# Designing a minibinder against NsrR

The target was the bacterial HTH-type transcriptional regulator NsrR.

Target sequence: MRLTNFSDYSIRVLMYLASHPDRLVNIKEIADAYGISKNHLMKIIYQLGKLGYIETIRGRNGGMRLAMKPHEINIGGLVRKTEEDFNIVECFSDHNTCPISPVCTLRGILNKALYAFLNVLDGYTLADISQNKEVLAQFLGAYSEVNNDS

Starting binder sequence: PFITEDELNLALILLYDDDDDDDDEAARRAKYRRIRRALIANGFPEARSMSDDELEDFAEELVDRYFEQQ

Computed backbone of the complex, before any changes:
Amino acid sequence: MRLTNFSDYSIRVLMYLASHPDRLVNIKEIADAYGISKNHLMKIIYQLGKLGYIETIRGRNGGMRLAMKPHEINIGGLVRKTEEDFNIVECFSDHNTCPISPVCTLRGILNKALYAFLNVLDGYTLADISQNKEVLAQFLGAYSEVNNDS
Amino acid sequence: PFITEDELNLALILLYDDDDDDDDEAARRAKYRRIRRALIANGFPEARSMSDDELEDFAEELVDRYFEQQ
Repeated sequence: MRLTNFSDYSIRVLMYLASHPDRLVNIKEIADAYGISKNHLMKIIYQLGKLGYIETIRGRNGGMRLAMKPHEINIGGLVRKTEEDFNIVECFSDHNTCPISPVCTLRGILNKALYAFLNVLDGYTLADISQNKEVLAQFLGAYSEVNNDS
Repeated sequence: PFITEDELNLALILLYDDDDDDDDEAARRAKYRRIRRALIANGFPEARSMSDDELEDFAEELVDRYFEQQ
């Protein structure tokens, strides 16, 4: 099982913003910190705004910030909103063509595994994964310097 | 009507990309004129009569429509 790039970068964007709570953050700053294209990041920011996780402010002194407090952002809830589905096998989908589906006990086992995965994430918030803000900010600064020095 | 990737990118740049020399008002106006012209050329003549604020609302609508057609 693999989370989509949208889920992965959504979590990264939100962690970055949680690490810089005292100011608006511009898109170039995040793009540089993670080494991703601004075009891809703009699509992520649009979707996070529509989901209500971030607020964008246009203009000369604009940027983005969290629209919710970090402790209000549950990780399991976030992943459920950023993932379209969890069809890890064909028989979870509406387009199931598996010939053994009527007698398949594996589907039930995989469903239990999926719920176990999400249940772990339900125990954590953005605040929980961003408690070391000072260390995260230093690491992101060091990572950005390495990428810029290439 | 179908929203193309090019039209999406124009809208996203208007809404989210501040790198086009946003430090002065003249540069910001030039950005809005450029994107307005490109939208008109791409089949949205209604952009001609929009204010900058209306253009921002329209750009958000275009992005909404793009993701709805997916």

However plausible they look, all structures and binding effects described here were computed, not measured.

## Y16H+E56F

The predicted effect of Y16H+E56F on target engagement was a large reduction from the starting design. In the binder's helix 1, Tyr16 had rested against the target's Met42, Ile45, Tyr46 and Thr56, whereas Glu56 in helix 4 only grazed target Arg58. The variant could not be placed reliably. Smaller, more polar histidine may have suited that largely hydrophobic patch poorly, although either substitution could have been responsible.

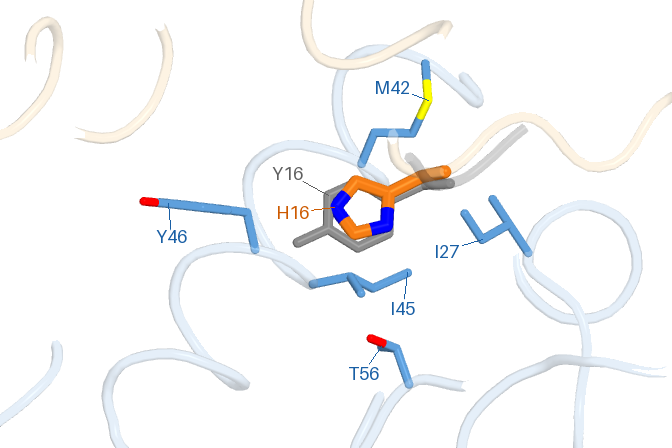
Y16H beside target Met42, Ile45, Tyr46 and Thr56, with the old side chain gray, the new one orange and target residues blue. Here and below, any dashes link polar atoms that lie close in one sampled model; the text goes by what most predictions agree on, which may be fewer bonds.

## D18R+R28Y

D18R+R28Y seemed to enhance predicted affinity. The binder's loop residue Asp18 had scarcely reached target Gly59, and Arg28 in helix 2 had no lasting contact. Now Arg18 hydrogen-bonded to the backbone of target Gly59 and lay against Gly62, while Tyr28 covered Gly59 and Arg60 and hydrogen-bonded to the latter's backbone. Binder Asp57 also gained a salt bridge to target Arg58. Glycines leave a loop's backbone exposed, which probably suited these long or flat side chains. This variant became the running best.

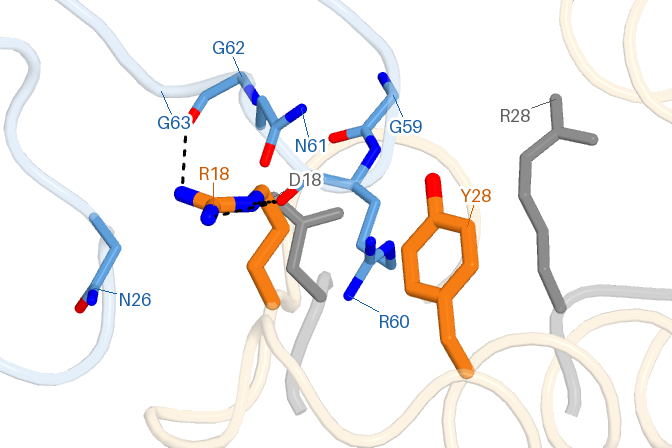
D18R and R28Y near target Gly59, Arg60 and Gly62.

## D22G+F67L

With D22G+F67L present, the binder's modelled hold on the target loosened sharply. Binder position 22 only brushed target Arg60 either way. In helix 4, Phe67 had packed against target Lys43 and Tyr46, but Leu67 reached only Tyr46. Losing the broad aromatic ring, or making the loop more flexible with glycine, may have caused the drop.

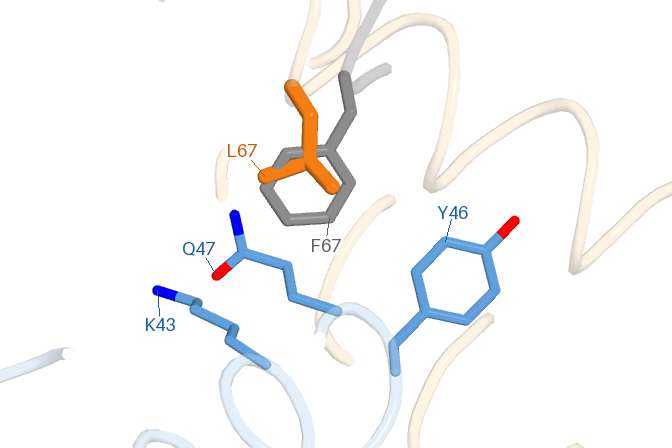
F67L beside target Lys43, Tyr46 and Gln47.

## I13Y+D20E+E60K+D64E

When modelled, I13Y+D20E+E60K+D64E appeared to impair binding severely. In helix 4, Lys60 lost the salt bridge that Glu60 had made to target Arg58. Glu64 leaned on target Tyr46 but lacked Asp64's hydrogen bond to it and salt bridge to Lys50, suggesting that reach mattered as well as charge. Binder Tyr13 hardly met target Met42, where isoleucine had packed, Glu20 found no steady partner, and Leu12 slipped off target Lys43.

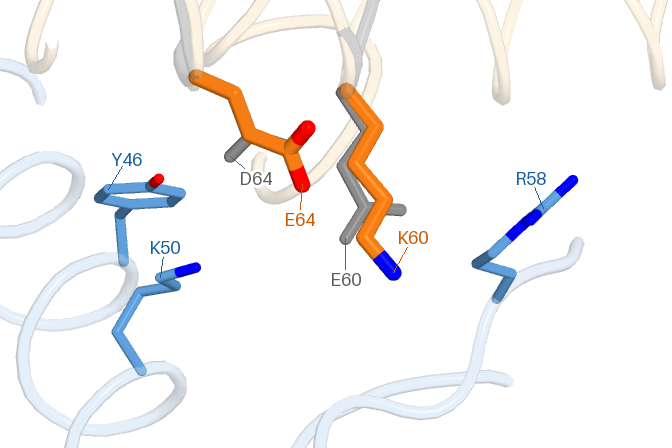
D64E and E60K near target Tyr46, Lys50 and Arg58.

## D22S+V63I

Predicted affinity for the D22S+V63I variant stayed about the same. Binder Ser22 skimmed target Arg60 as aspartate had, and Ile63 in helix 4 packed against target Tyr46 as valine had. A new salt bridge from binder Asp19 to target Lys38 brought no evident benefit. Both changes seemed tolerated, but neither was carried forward.

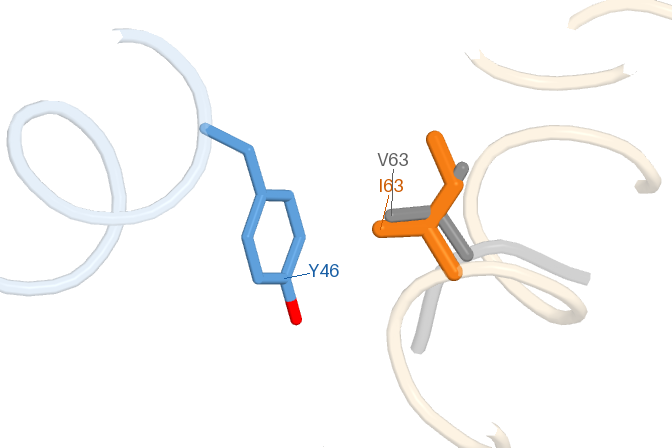
V63I beside target Tyr46.

## E5L+L15K

For E5L+L15K, binding was expected to fall steeply. In helix 1, Glu5 had formed a salt bridge with target Lys43, while Leu15 had no regular partner. No dependable binding pose emerged. Removing an acid and adding a base plausibly worked against the binder on this lysine- and arginine-rich surface.

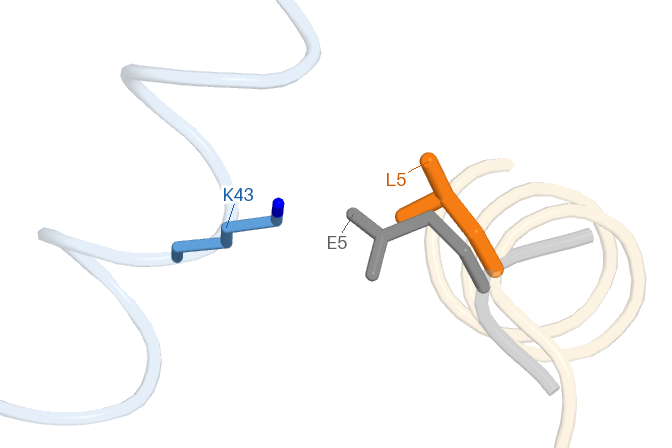
E5L beside target Lys43.

## D20N+E60P

The computed effect of D20N+E60P on target engagement was a large reduction relative to the running best. Binder Asn20 lost aspartate's faint contact with target Asn26, and Pro60 gave up the salt bridge to target Arg58. Binder Tyr28 also lost its packing on target Gly59 and its hydrogen bond to Arg60. Proline lacks the backbone NH that a helix relies on, so it may have distorted helix 4.

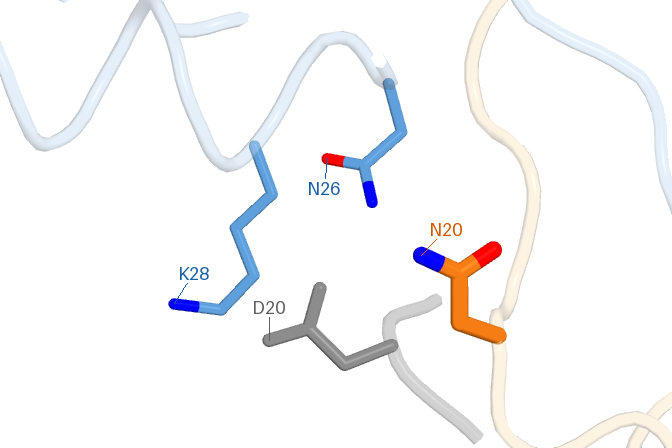
D20N near target Asn26 and Lys28.

## L12I+D23S+D24P+Y28L

L12I+D23S+D24P+Y28L seemed to diminish predicted affinity greatly. Binder Leu12 in helix 1 had packed against target Met42 and Lys43, Tyr28 had covered the target's Gly59 and Arg60, and the loop residues Asp23 and Asp24 had been marginal contacts. The complex could not be modelled with confidence. Isoleucine's branching near the backbone or the loss of the tyrosine ring might have hurt, but neither was isolated.

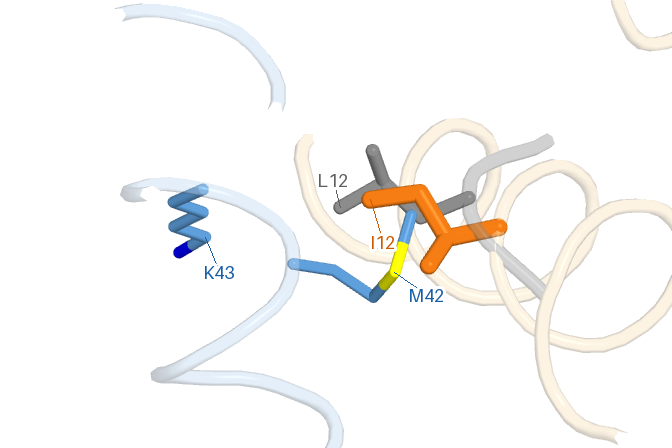
L12I beside target Met42 and Lys43.

## E5R+D22S

Given E5R+D22S, the binder's predicted grip loosened. Binder Arg5 put a positive charge near target Lys43, where glutamate had made a salt bridge. Binder Ser22 gained a backbone hydrogen bond with target Arg60, and Asp64 gained packing against target Tyr46. Since D22S had been tolerated alongside V63I, repulsion at position 5 was the likelier cause.

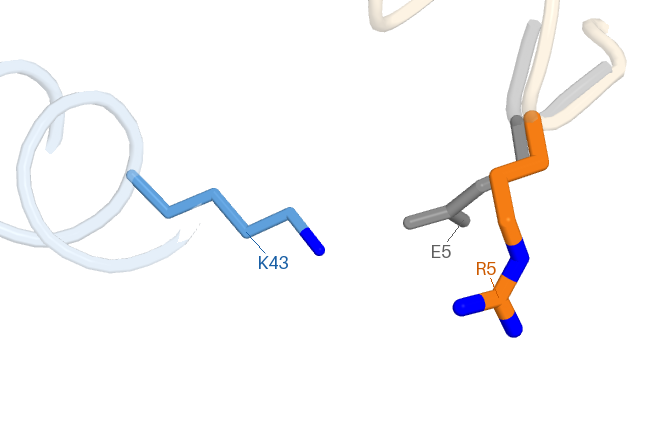
E5R beside target Lys43.

## D17E+D57S+E60D+D64L

In the model, D17E+D57S+E60D+D64L appeared to weaken binding drastically. Each replaced acid had formed a salt bridge to the target: the loop's Asp17 with Lys38, and helix 4's Asp57 and Glu60 with Arg58 and Asp64 with Lys50. The binder's position on the target became uncertain. Removing some charges while changing the reach of others probably disrupted this pairing.

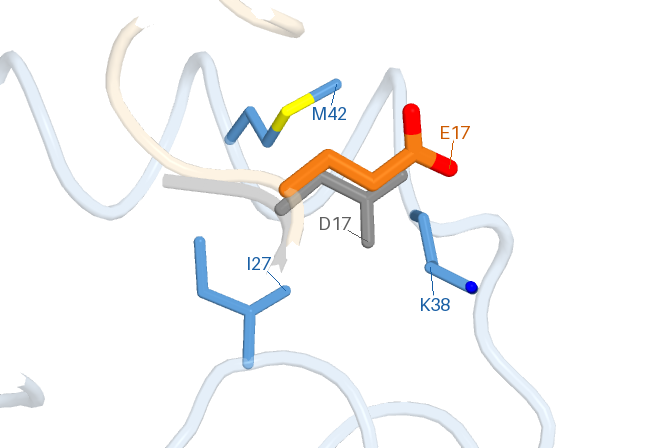
D17E near target Ile27, Lys38 and Met42.

## I13P+Y16K+R18Q+F67L

Predicted affinity for the I13P+Y16K+R18Q+F67L variant went far down. These substitutions put proline into helix 1, placed a charge at the position facing the target's hydrophobic patch, shortened the side chain that reached target Gly59 and Gly62, and removed the ring beside target Tyr46. Any of them could have contributed, and without a trustworthy pose their effects could not be separated.

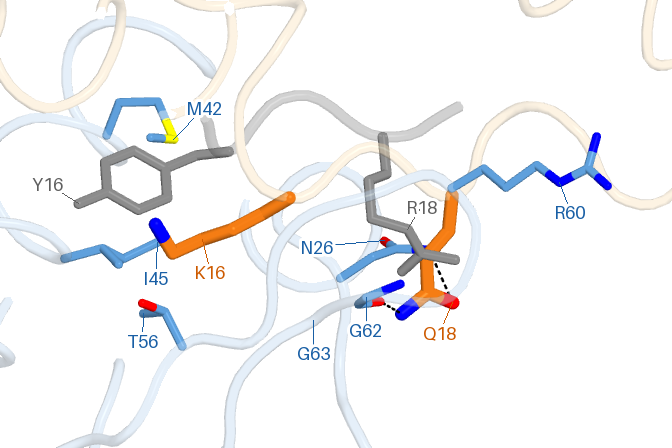
R18Q and Y16K near target Met42, Ile45, Thr56, Arg60 and Gly62.

## L12S+D17N

For L12S+D17N, the model expected binding to fall. Binder Ser12 still met target Met42 but no longer Lys43, and neutral Asn17 lost the salt bridge to target Lys38. Neighbouring contacts shifted too: binder Ile13 left target Met42, Tyr16 traded target Tyr46 for Ile27, and Arg18 lost its hydrogen bond to target Gly59. Less hydrophobic bulk and a missing charge may both have unsettled the fit.

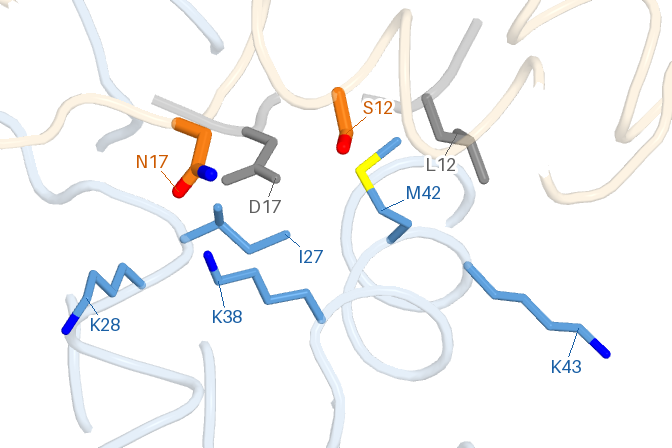
D17N and L12S near target Lys38, Met42 and Lys43.

## V63A+F67Y

The predicted effect of V63A+F67Y on target engagement was an improvement over the running best. Both helix 4 positions still packed against target Tyr46, though Tyr67 lacked phenylalanine's contact with Lys43. Elsewhere, binder Leu8 reached target Lys43, Leu12 reached Tyr46 and Glu60 formed a salt bridge with Lys50, while Tyr28 lost its hydrogen bond to target Arg60. A smaller side chain paired with a retained ring may have let the helices settle better around Tyr46. This variant became the running best.

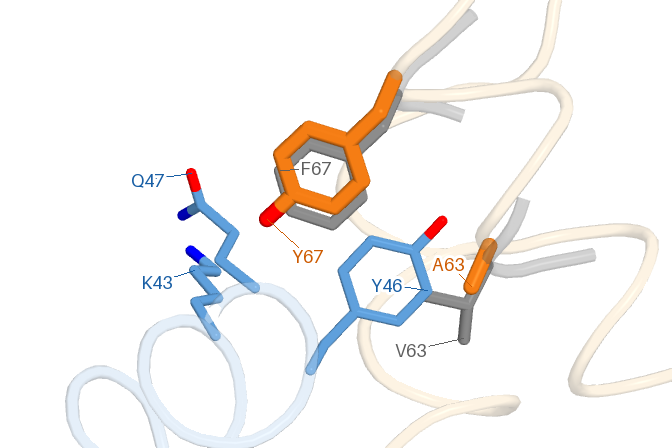
F67Y and V63A near target Lys43, Tyr46 and Gln47.

## L12V+L15S+E56Q+Y67Q

L12V+L15S+E56Q+Y67Q seemed to diminish computed affinity substantially. Binder Leu12 had spanned target Met42, Lys43 and Tyr46, and Tyr67 had also rested on Tyr46. Binder Glu56 had by then formed a salt bridge with target Arg58, which Leu15 only grazed. No convincing arrangement was found, perhaps because the variant thinned the packing around Tyr46 and removed a charge at once.

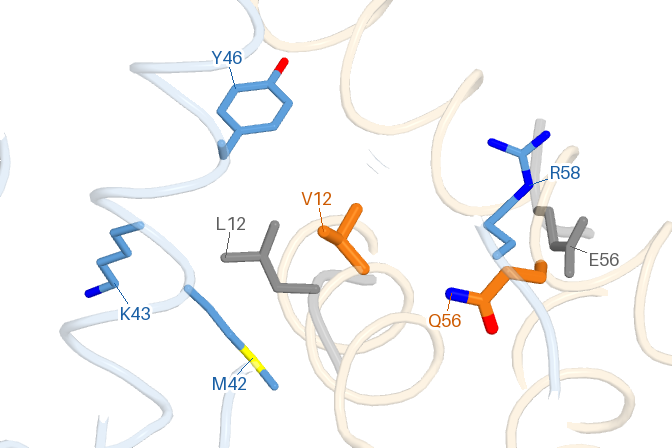
L12V and E56Q near target Met42, Lys43, Tyr46 and Arg58.

## Y16L+Y28F

With Y16L+Y28F in place, the binder's predicted hold remained about as firm. Binder Leu16 kept tyrosine's contacts with target Met42, Ile45, Tyr46 and Thr56, and Phe28 still covered target Gly59 and Arg60. Neither hydroxyl therefore seemed essential. Set beside the histidine and lysine variants, this suggested that position 16 needed hydrophobic bulk more than a ring. The running best was retained.

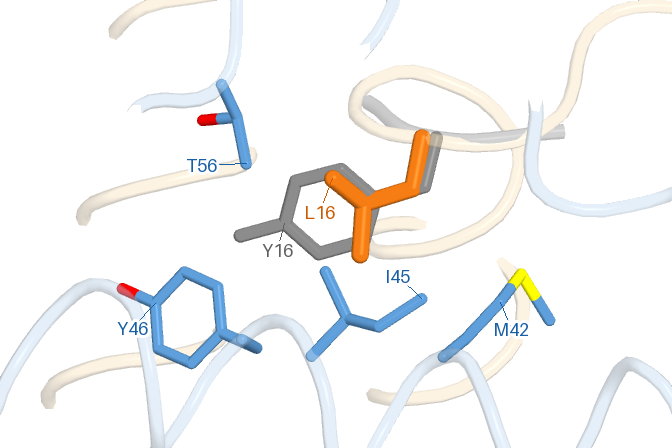
Y16L beside target Met42, Ile45, Tyr46 and Thr56.

## L12Y+E56M

As modelled, L12Y+E56M appeared to impair binding greatly. Binder Tyr12 touched the same target residues as leucine had, while Met56 lay against target Arg58 without a salt bridge. Binder Ile13 lost target Met42, and Glu60 lost its salt bridge to target Lys50. New hydrogen bonds from binder Arg18 and Tyr28 to the backbone of target Arg60 did not compensate. The larger ring may have displaced neighbouring contacts, though methionine's share remained unknown.

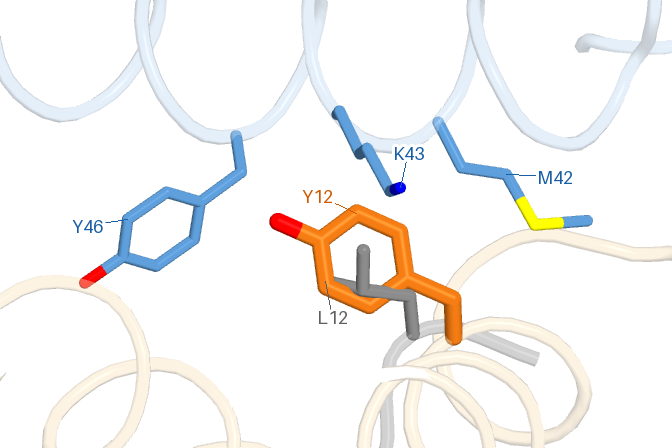
L12Y beside target Met42, Lys43 and Tyr46.

## E7D+D20E+E25G+E60Q

Predicted affinity for the E7D+D20E+E25G+E60Q variant went up. In the binder's loop, the longer Glu20 packed against target Lys28, and Arg18 gained a hydrogen bond to the backbone of target Ile57. Binder Asp7, like the glutamate before it, had no steady contact. Yet Gly25 gave up a salt bridge to target Arg60, Gln60 gave up those to Lys50 and Arg58, and binder Glu56 lost its own to Arg58. The contacts did not readily explain the gain, but these bridges were apparently dispensable here. This variant became the running best.

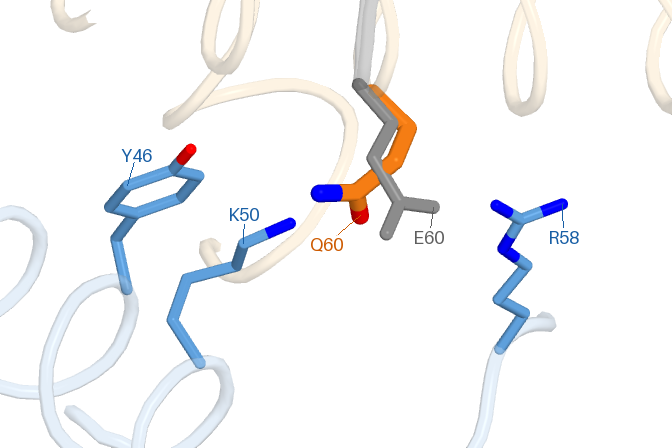
E60Q near target Tyr46, Lys50 and Arg58.

## I13T+L62I

For I13T+L62I, binding was expected to hold roughly level. Binder Thr13 only brushed target Met42, and position 62 in helix 4 made no lasting contact either way. Binder Arg18 exchanged its hydrogen bonds to the backbone of target Ile57 and Gly59 for one to Gly62. Close packing at position 13 thus seemed optional. Neither substitution was kept.

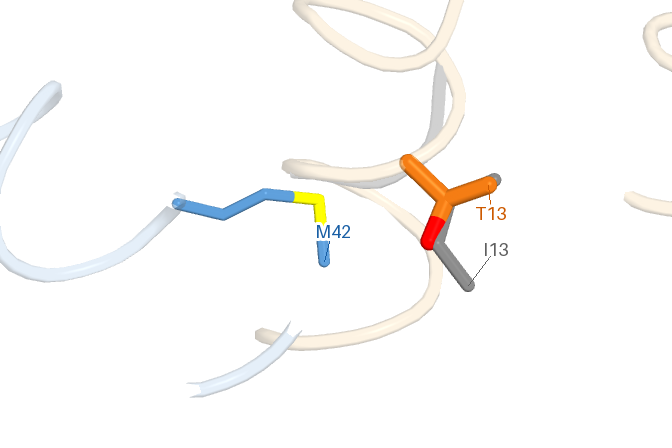
I13T beside target Met42.

## The final design

The best design combined D18R+R28Y, V63A+F67Y and E7D+D20E+E25G+E60Q. It was predicted to bind far better than the start, with a confidently modelled interface.

Final binder sequence: PFITEDDLNLALILLYDRDEDDDDGAAYRAKYRRIRRALIANGFPEARSMSDDELEDFAQELADRYYEQQ

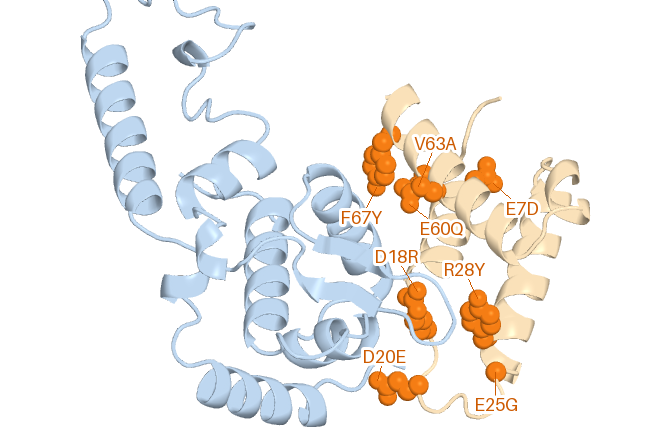
The whole final complex, with the target pale blue, the binder pale orange and side chains that differ from the start as orange spheres.

## What the predictions favored

The predictions favored a hydrophobic core against the target's Met42, Lys43, Ile45 and Tyr46. On the binder, this meant leucine at 12, tyrosine or leucine at 16 and an aromatic ring at 67, with alanine at 63 working well alongside Tyr67. Every variant that replaced Leu12 or removed the ring at 67 fared worse, although always in company with other substitutions.

Around that core, they favored binder acids facing target bases: Glu5 with Lys43, Asp17 with Lys38, Asp57 with Arg58 and Asp64 with Lys50, the last also hydrogen-bonding to Tyr46. Binder Glu56, lying against target Arg58, was never replaced without a loss either. Salt bridges were not all equally valuable, however, since the best design did without those from binder positions 25 and 60.

For the target's glycine-rich loop, the favored combination was arginine at binder position 18, offering hydrogen bonds to the backbone, and tyrosine or phenylalanine at 28, lying over Gly59 and Arg60. The predictions argued against positive charge at binder positions 5 and 60, polar replacements for the hydrophobic side chains at 12 and 16, and proline within the contacting helices.